The target, a kinase from Sporolactobacillaceae, poses a problem of mixed chemistry. Its helical site sets greasy and aromatic side chains among lysines and glutamates, so a binder has to cover nonpolar surface without stranding the charges beside it. The binder here is a nanobody.

Target sequence: MKAELKPDALVKVRSKTGEYIARLVEFRNEQSAVVETLAVLKHPTQGDLHQPNETDVPLFHERRAHAFHEKVLVNISAMSLFEGEVPDYELSLKNALIEKMKPLEERDDLWAKKSYEHLNTLYKEYFK

Starting nanobody: DVQLVESGGGLVQPGGSLRLSCAASESISRIRLMAWYRQGPGEQRELVAVITDFGLIVYADSVKGRFTISRDNAKNMVYLLMSNLRPEDTAVYYCNRLSRGPWGQGTQVTVSS

Here is the predicted structure of the unmutated complex.
């Protein structure tokens, strides 16, 4: 049987350039739902996504992944049913960090260097 | 251009242990991601383990709990400690960074009775 999009369902959710596996907690209205974060599939992109050519410091944003069990309001349009095993949160976060760092290692530009440094800082904050 | 030379392979019985070494021609303290790969007979090269310059480590599922990657920046070395070896671990093992670079010759690990 296929799962339905309802409370307690597992969902894949995009949120602020990150991607997560989460548990659907409740629908807030026709457009939004509260989800509880269970794993990180893609770590958020660092820096200013609105102006990618700008390298000046004030707009280079650090973006954290949602924490384990963090409840977040998301658009229903940004979620889909997830079928599969939910990975361990900490392992998923480590894997997501590595995957975000891989393409940055191949680049020499200032944006890539700043992005990598922010991911390094986040790692240290996540795993103190 | 960092040159990486793998060593420490050999023939070992199932359940045995080996430590692979990767010697770098220059300082690895500025190399952000170091990795071990392996390629079995007739297989594609696969990632085994990754270690970053700040200590984040990730393993392939097939080796987790049995293999340990480490790096010693002072000695310009990366290591792979392999324990509880299985015939399926038989492969040529390569050390590399996650950038585009030439592969070394690798070091052969053979797990057989």
């Amino acid at each position: 049987m296929k799962a339905e999009l309802k409370p307690d369902a597992l969902v894949k959710v995009r949120s602020k350039t990150g991607e997560y596996i989460a548990r659907l907690v409740e629908f807030r209205n026709e457009q939004s739902a509260v989800v509880e974060t269970l794993a990180v599939l893609k770590h958020p992109t660092q820096g200013d996504l609105h102006q990618p050519n700008e390298t000046d410091v004030p707009l280079f944003h650090e973006r954290r992944a949602h924490a384990f069990h963090e409840k977040v309001l998301v658009n229903i349009s940004a979620m889909s049913l997830f079928e599969g095993e939910v990975p361990d949160y900490e392992l998923s976060l480590k894997n997501a960090l590595i995957e975000k760092m891989k393409p940055l290692e191949e680049r020499d530009d200032l944006w890539a260097k700043k992005s990598y440094e922010h991911l390094n800082t986040l790692y240290k904050e996540y795993f103190k | 251009d960092v040159q990486l030379v793998e060593s420490g392979g050999g023939l070992v019985q199932p359940g045995g242990s080996l430590r692979l070494s990767c010697a770098a021609s220059e300082s690895i303290s500025r190399i952000r991601l170091m990795a071990w790969y392996r390629q079995g007979p007739g297989e594609q090269r696969e990632l085994v383990a990754v270690i970053t310059d700040f200590g984040l480590i990730v393993y392939a599922d097939s080796v987790k709990g049995r293999f340990t990657i480490s790096r010693d920046n002072a000695k310009n070395m990366v290591y792979l400690l392999m324990s509880n070896l299985r015939p399926e671990d038989t492969a040529v093992y390569y050390c590399n960074r996650l950038s585009r670079g030439p592969w070394g010759q690798g070091t052969q690990v053979t797990v057989s009775s």

Residues are numbered sequentially along each chain, not by an antibody scheme. All structures and binding effects described here are model predictions, not experimental findings. Each mutant is made from, and compared with, the running best, which at first is the starting nanobody.

## Mutant 1

Problem: What does R32L do in the binder's CDR1?

Solution: It is expected to hurt badly. R32 lies against the target's E105 and Y116, and with leucine the nanobody has no reliable placement. The shorter, uncharged side chain probably suits the glutamate's surroundings poorly.

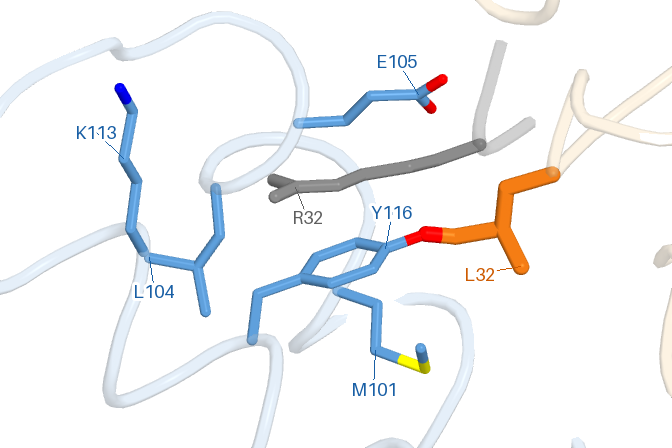
R32L near target M101, E105 and Y116, with the old side chain gray, the new one orange and target residues blue. The close-ups each come from a single predicted structure, whose polar contacts are dashed; the discussion ignores those that don't recur across predictions.

## Mutant 2

Problem: How does V58F, in CDR2, fare?

Solution: The modelled interaction gets weaker. Valine rests against target K94, whereas the phenylalanine mutant's position is uncertain. A ring may be too bulky here.

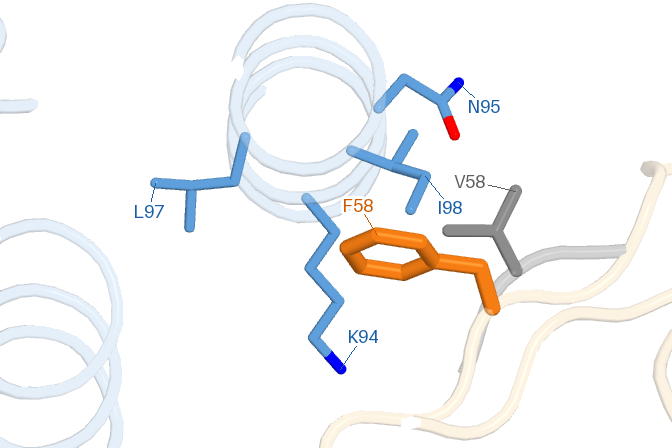
V58F beside target K94, N95, L97 and I98.

## Mutant 3

Problem: What follows from L33Y+I57Y, spanning CDR1 and CDR2?

Solution: The modelled interface deteriorates sharply. L33 packs against target M101 and E105, while I57 only grazes target K94. With both tyrosines, no dependable arrangement emerges. Crowding at 33 is plausible, but either mutation could be responsible.

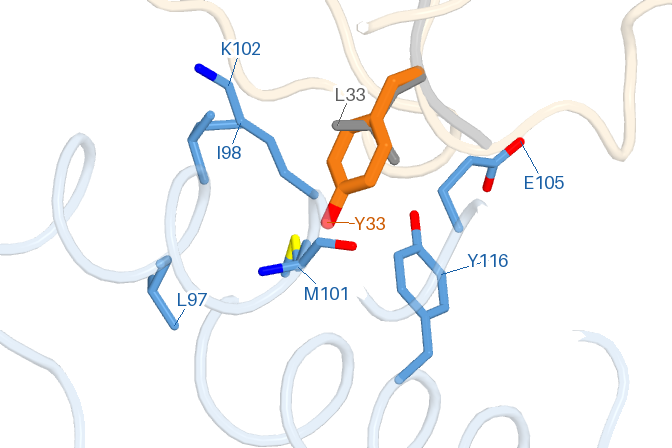
L33Y, laid onto the earlier design's pose, near target M101, K102, E105 and Y116.

## Mutant 4

Problem: What is the effect of T52I in CDR2?

Solution: This mutation is expected to hurt a great deal. T52 only brushes the target's I98, M101 and Y116, yet the isoleucine mutant cannot be placed with confidence. Such light contacts do not explain the loss, though space may be tight or the hydroxyl may support the loop.

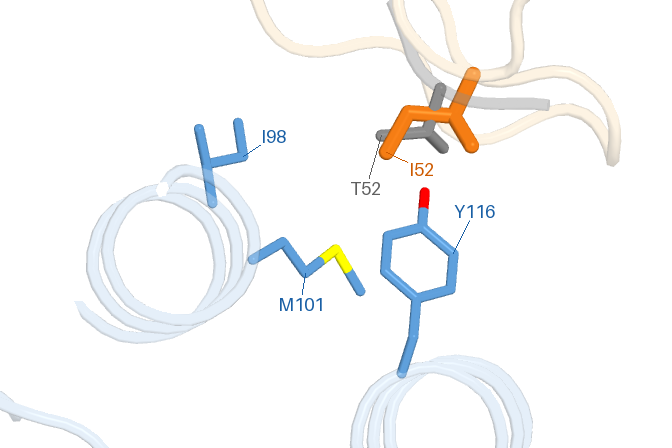
T52I with target I98, M101 and Y116.

## Mutant 5

Problem: How does V58T+L98M, in CDR2 and CDR3, compare?

Solution: The modelled interface improves, and this becomes the running best. T58 keeps valine's contact with target K94 and adds target N95 and I98. Binder M98 lies against target K102 as leucine did, while binder L33 loses touch with target E105. A valine-sized side chain with a hydroxyl may suit this partly polar patch, but neither mutation can be credited alone.

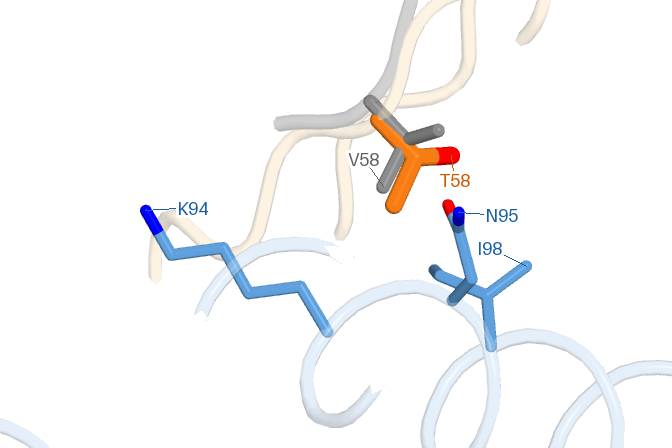
V58T beside target K94, N95 and I98.

## Mutant 6

Problem: What happens with R32V in CDR1?

Solution: The modelled interaction gets much weaker. In the running best, R32 hydrogen-bonds to the backbone of target L104 and lies against target Y116, which its own backbone also hydrogen-bonds to. Valine leaves the binding geometry unresolved. Like leucine, it lacks arginine's reach and polar tip, which may explain both results.

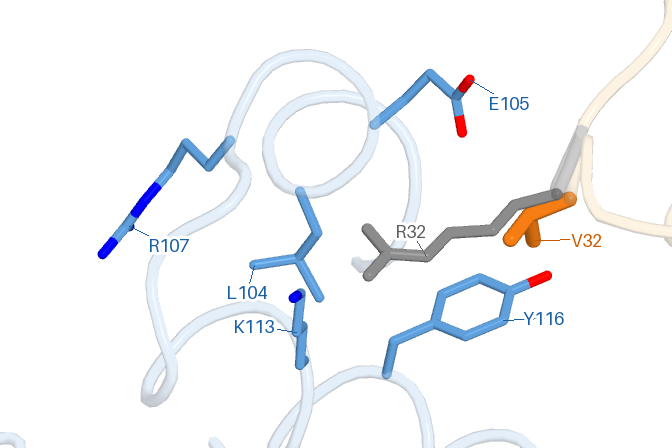
R32V, laid onto the earlier design's pose, near target L104, E105 and Y116.

## Mutant 7

Problem: What does F54Y+L56Y do in CDR2?

Solution: The pair is expected to hurt severely. F54 sits against target M101, Y116, N120 and Y123, and L56 nestles among target K94, L97, I98, M101 and Y123. The mutant has no convincing fit. Tyrosine may overfill the leucine's niche, though the two effects cannot be separated.

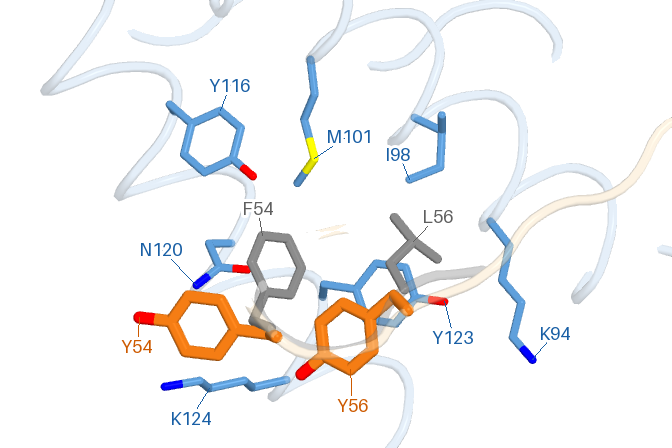
F54Y+L56Y with target K94, I98, M101, Y116, N120 and Y123.

## Mutant 8

Problem: How does G55A affect the CDR2 loop's performance?

Solution: The modelled interface deteriorates markedly. The backbone of G55 hydrogen-bonds to target Y123, and the alanine mutant finds no settled position. Glycine allows backbone angles that are costly for other residues, and this loop may depend on them.

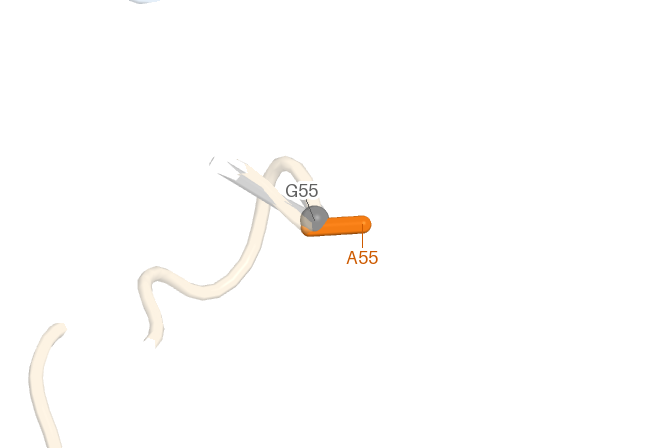
G55A, laid onto the earlier design's pose, with no target residue close enough to be drawn.

## Mutant 9

Problem: What comes of R97L in CDR3?

Solution: It is expected to hurt. Binder R97 forms a salt bridge with target E105, while leucine makes no lasting contact. Binder L33 gains contact with target K102, but the backbone of R32 loses its hydrogen bond to target Y116. The missing charge pair is the likeliest cause.

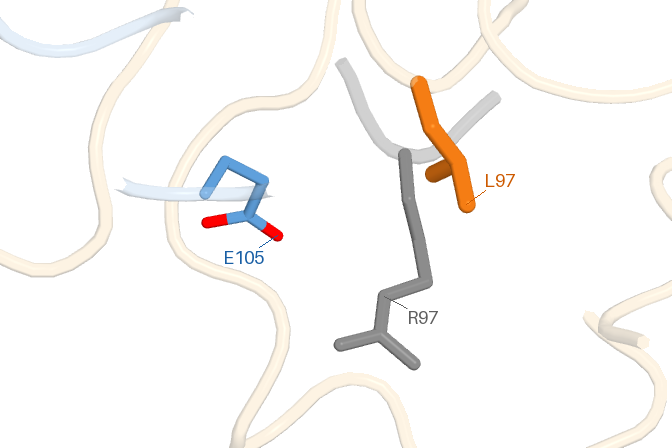
R97L beside target E105.

## Mutant 10

Problem: What is the result of D53G in CDR2?

Solution: The modelled interaction becomes far weaker. D53 hydrogen-bonds to target Y116, and with glycine the complex is poorly defined. Removing the carboxylate takes away a good partner for the tyrosine hydroxyl and may also loosen the loop.

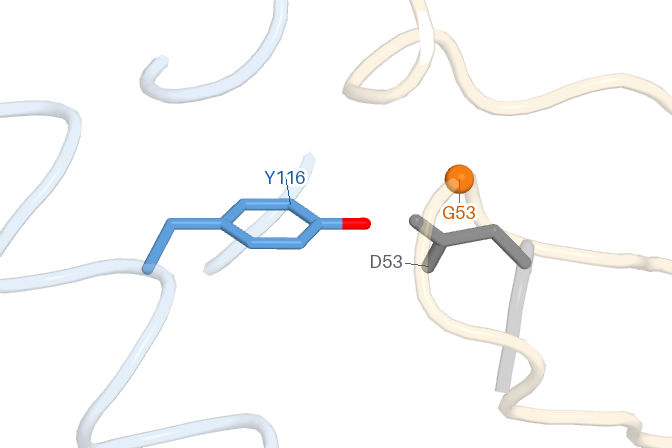
D53G beside target Y116.

## Mutant 11

Problem: How does I31T+F54R, in CDR1 and CDR2, fare?

Solution: A large deterioration of the modelled interface follows. I31 makes only glancing contact with target E105, whereas F54 covers target M101, Y116, N120 and Y123. The mutant cannot be positioned reliably. Arginine could be repelled by nearby target K124, but I31T may contribute too.

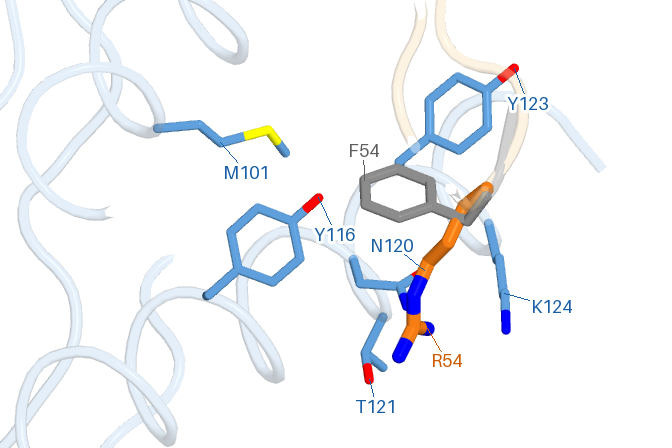
F54R, laid onto the earlier design's pose, near target Y116, N120, Y123 and K124.

## Mutant 12

Problem: What does M98I do in CDR3?

Solution: The modelled interaction gets stronger, and isoleucine joins T58 in the running best. The new side chain keeps methionine's contact with target K102 and adds target E105, while binder L33 also comes against K102. A compact, branched residue may fit better along the carbon stems of these charged side chains.

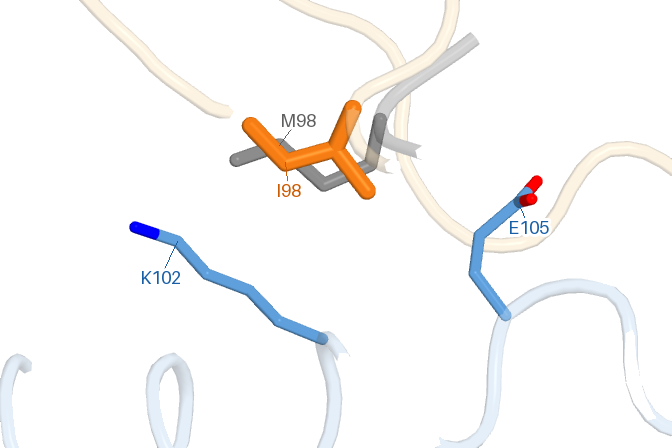
M98I with target K102 and E105.

## Mutant 13

Problem: What follows from L33F+T58N, in CDR1 and CDR2?

Solution: Together they are expected to hurt greatly. L33 now touches target M101, K102, E105 and Y116, and T58 touches target K94, N95 and I98. No trustworthy arrangement remains after the swap. As in mutant 3, a ring at 33 may crowd the helix, but again it is not tested alone.

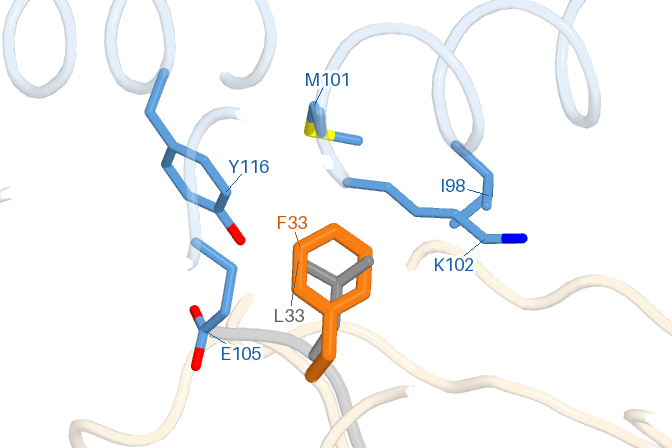
L33F among target I98, M101, K102, E105 and Y116.

## Mutant 14

Problem: How does F54N+L56R, in CDR2, compare?

Solution: The modelled interface deteriorates steeply. F54 and L56 both lie against target M101 and Y123, and the mutant's placement is doubtful. Arginine at 56 would bring a charge toward the target's greasy L97 and I98, close to K94. That seems costly, although asparagine's share is unknown.

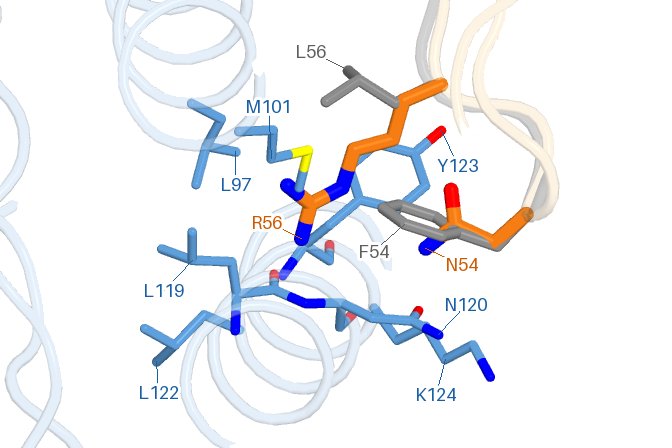
F54N+L56R, laid onto the earlier design's pose, near target L97, M101, N120 and Y123.

## Mutant 15

Problem: What happens with D53S+L56S in CDR2?

Solution: The modelled interaction gets very much weaker. D53 both hydrogen-bonds to and rests on target Y116, while L56 covers the patch around target L97, I98 and M101. With two serines, the model finds no clear fit. Serine is probably too short for either job, and either loss might suffice.

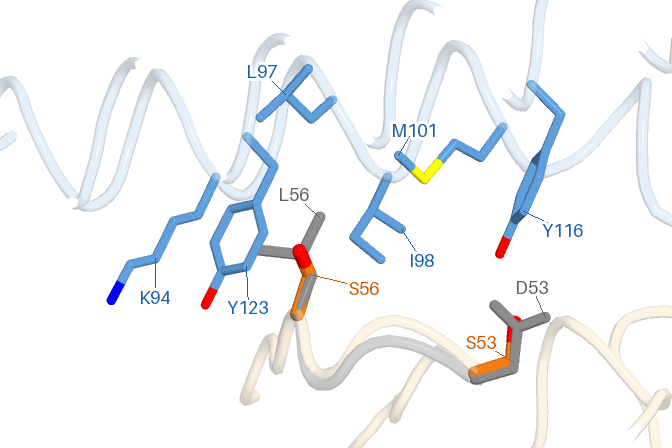
D53S+L56S, laid onto the earlier design's pose, near target L97, I98, M101, Y116 and Y123.

## Mutant 16

Problem: What is the effect of S99K in CDR3?

Solution: It is expected to hurt substantially. Serine hydrogen-bonds to target E105 and touches target E106. Lysine keeps the E106 contact and adds a salt bridge there, but gives up the E105 bond. Meanwhile, binder R32 loses its hydrogen bonds to the backbone of target L104 and R107, and binder L33 leaves target K102. The long side chain may gain its charge pair by displacing its neighbours.

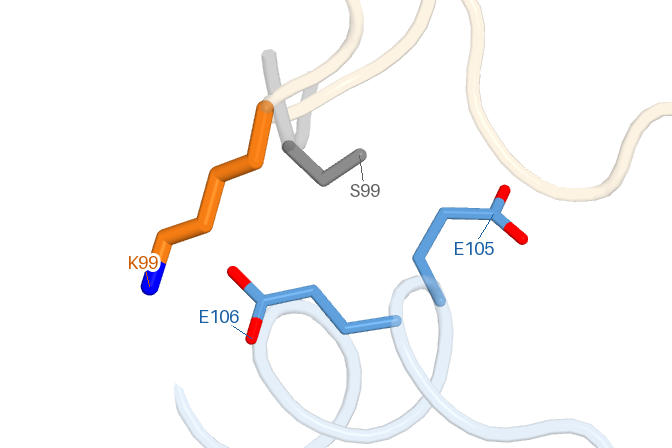
S99K beside target E105 and E106.

## Mutant 17

Problem: What comes of F54E in CDR2?

Solution: It is expected to help, and it enters the running best. Glutamate gives up the ring's contacts with target M101 and Y116, keeps N120 and Y123, and reaches K124 to form a salt bridge. Binder D53 gains a hydrogen bond to target N120, although binder R32 loses its bond to the backbone of target R107. Pairing with the lysine apparently outweighs the lost packing. The tyrosine, arginine and asparagine tried here, each alongside another mutation, offer no negative charge.

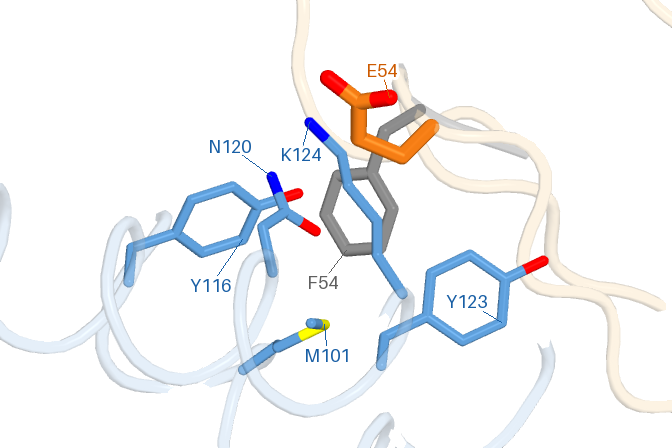
F54E with target M101, Y116, N120, Y123 and K124.

## Mutant 18

Problem: How does S99T, in CDR3, fare?

Solution: The modelled interface is essentially unchanged, so the running best keeps serine. Both residues touch target E106, and threonine also meets target K102. The extra methyl seems to be tolerated without adding much.

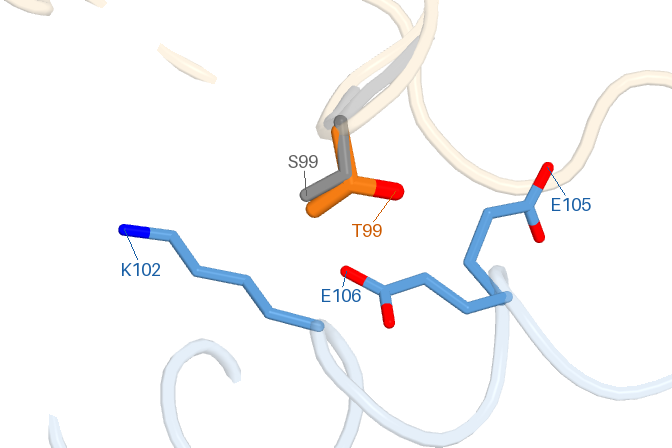
S99T near target K102, E105 and E106.

## What this target wants

The best design overall is mutant 17, which carries F54E+V58T+L98I relative to the start. Its modelled interaction is far stronger than the starting nanobody's, and its interface is predicted with moderate confidence.

Final nanobody: DVQLVESGGGLVQPGGSLRLSCAASESISRIRLMAWYRQGPGEQRELVAVITDEGLITYADSVKGRFTISRDNAKNMVYLLMSNLRPEDTAVYYCNRISRGPWGQGTQVTVSS

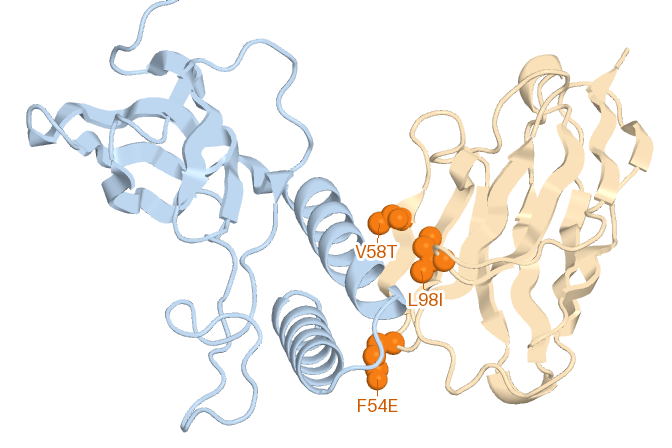
The whole final complex, with the target pale blue, the binder pale orange and the side chains that differ from the start as orange spheres.

The predictions favor modestly sized side chains over the nonpolar centre. Binder L56 and L33 both cover target M101, while V50, T52 and T58 meet target I98. Isoleucine at binder position 98 lies along target K102 and E105.

Around that centre, they favor matched polar partners. Binder E54 pairs with target K124, and binder R97 with target E105. Binder D53 hydrogen-bonds to target Y116 and N120, and binder R32 stretches along target E105, K113 and Y116. Glycine at 55 bonds to target Y123 through its backbone, and position 99 accepts a small hydroxyl residue.

The predictions disfavor aliphatic replacements for the binder's R32 or R97, removing the side chain of D53, and added bulk as in T52I, G55A or V58F. Rings at 33 and replacements for L56 also look risky, though they appear only in double mutants. A new salt bridge is not enough by itself: lysine at 99 makes one, yet neighbouring contacts are lost and the modelled interaction is much weaker.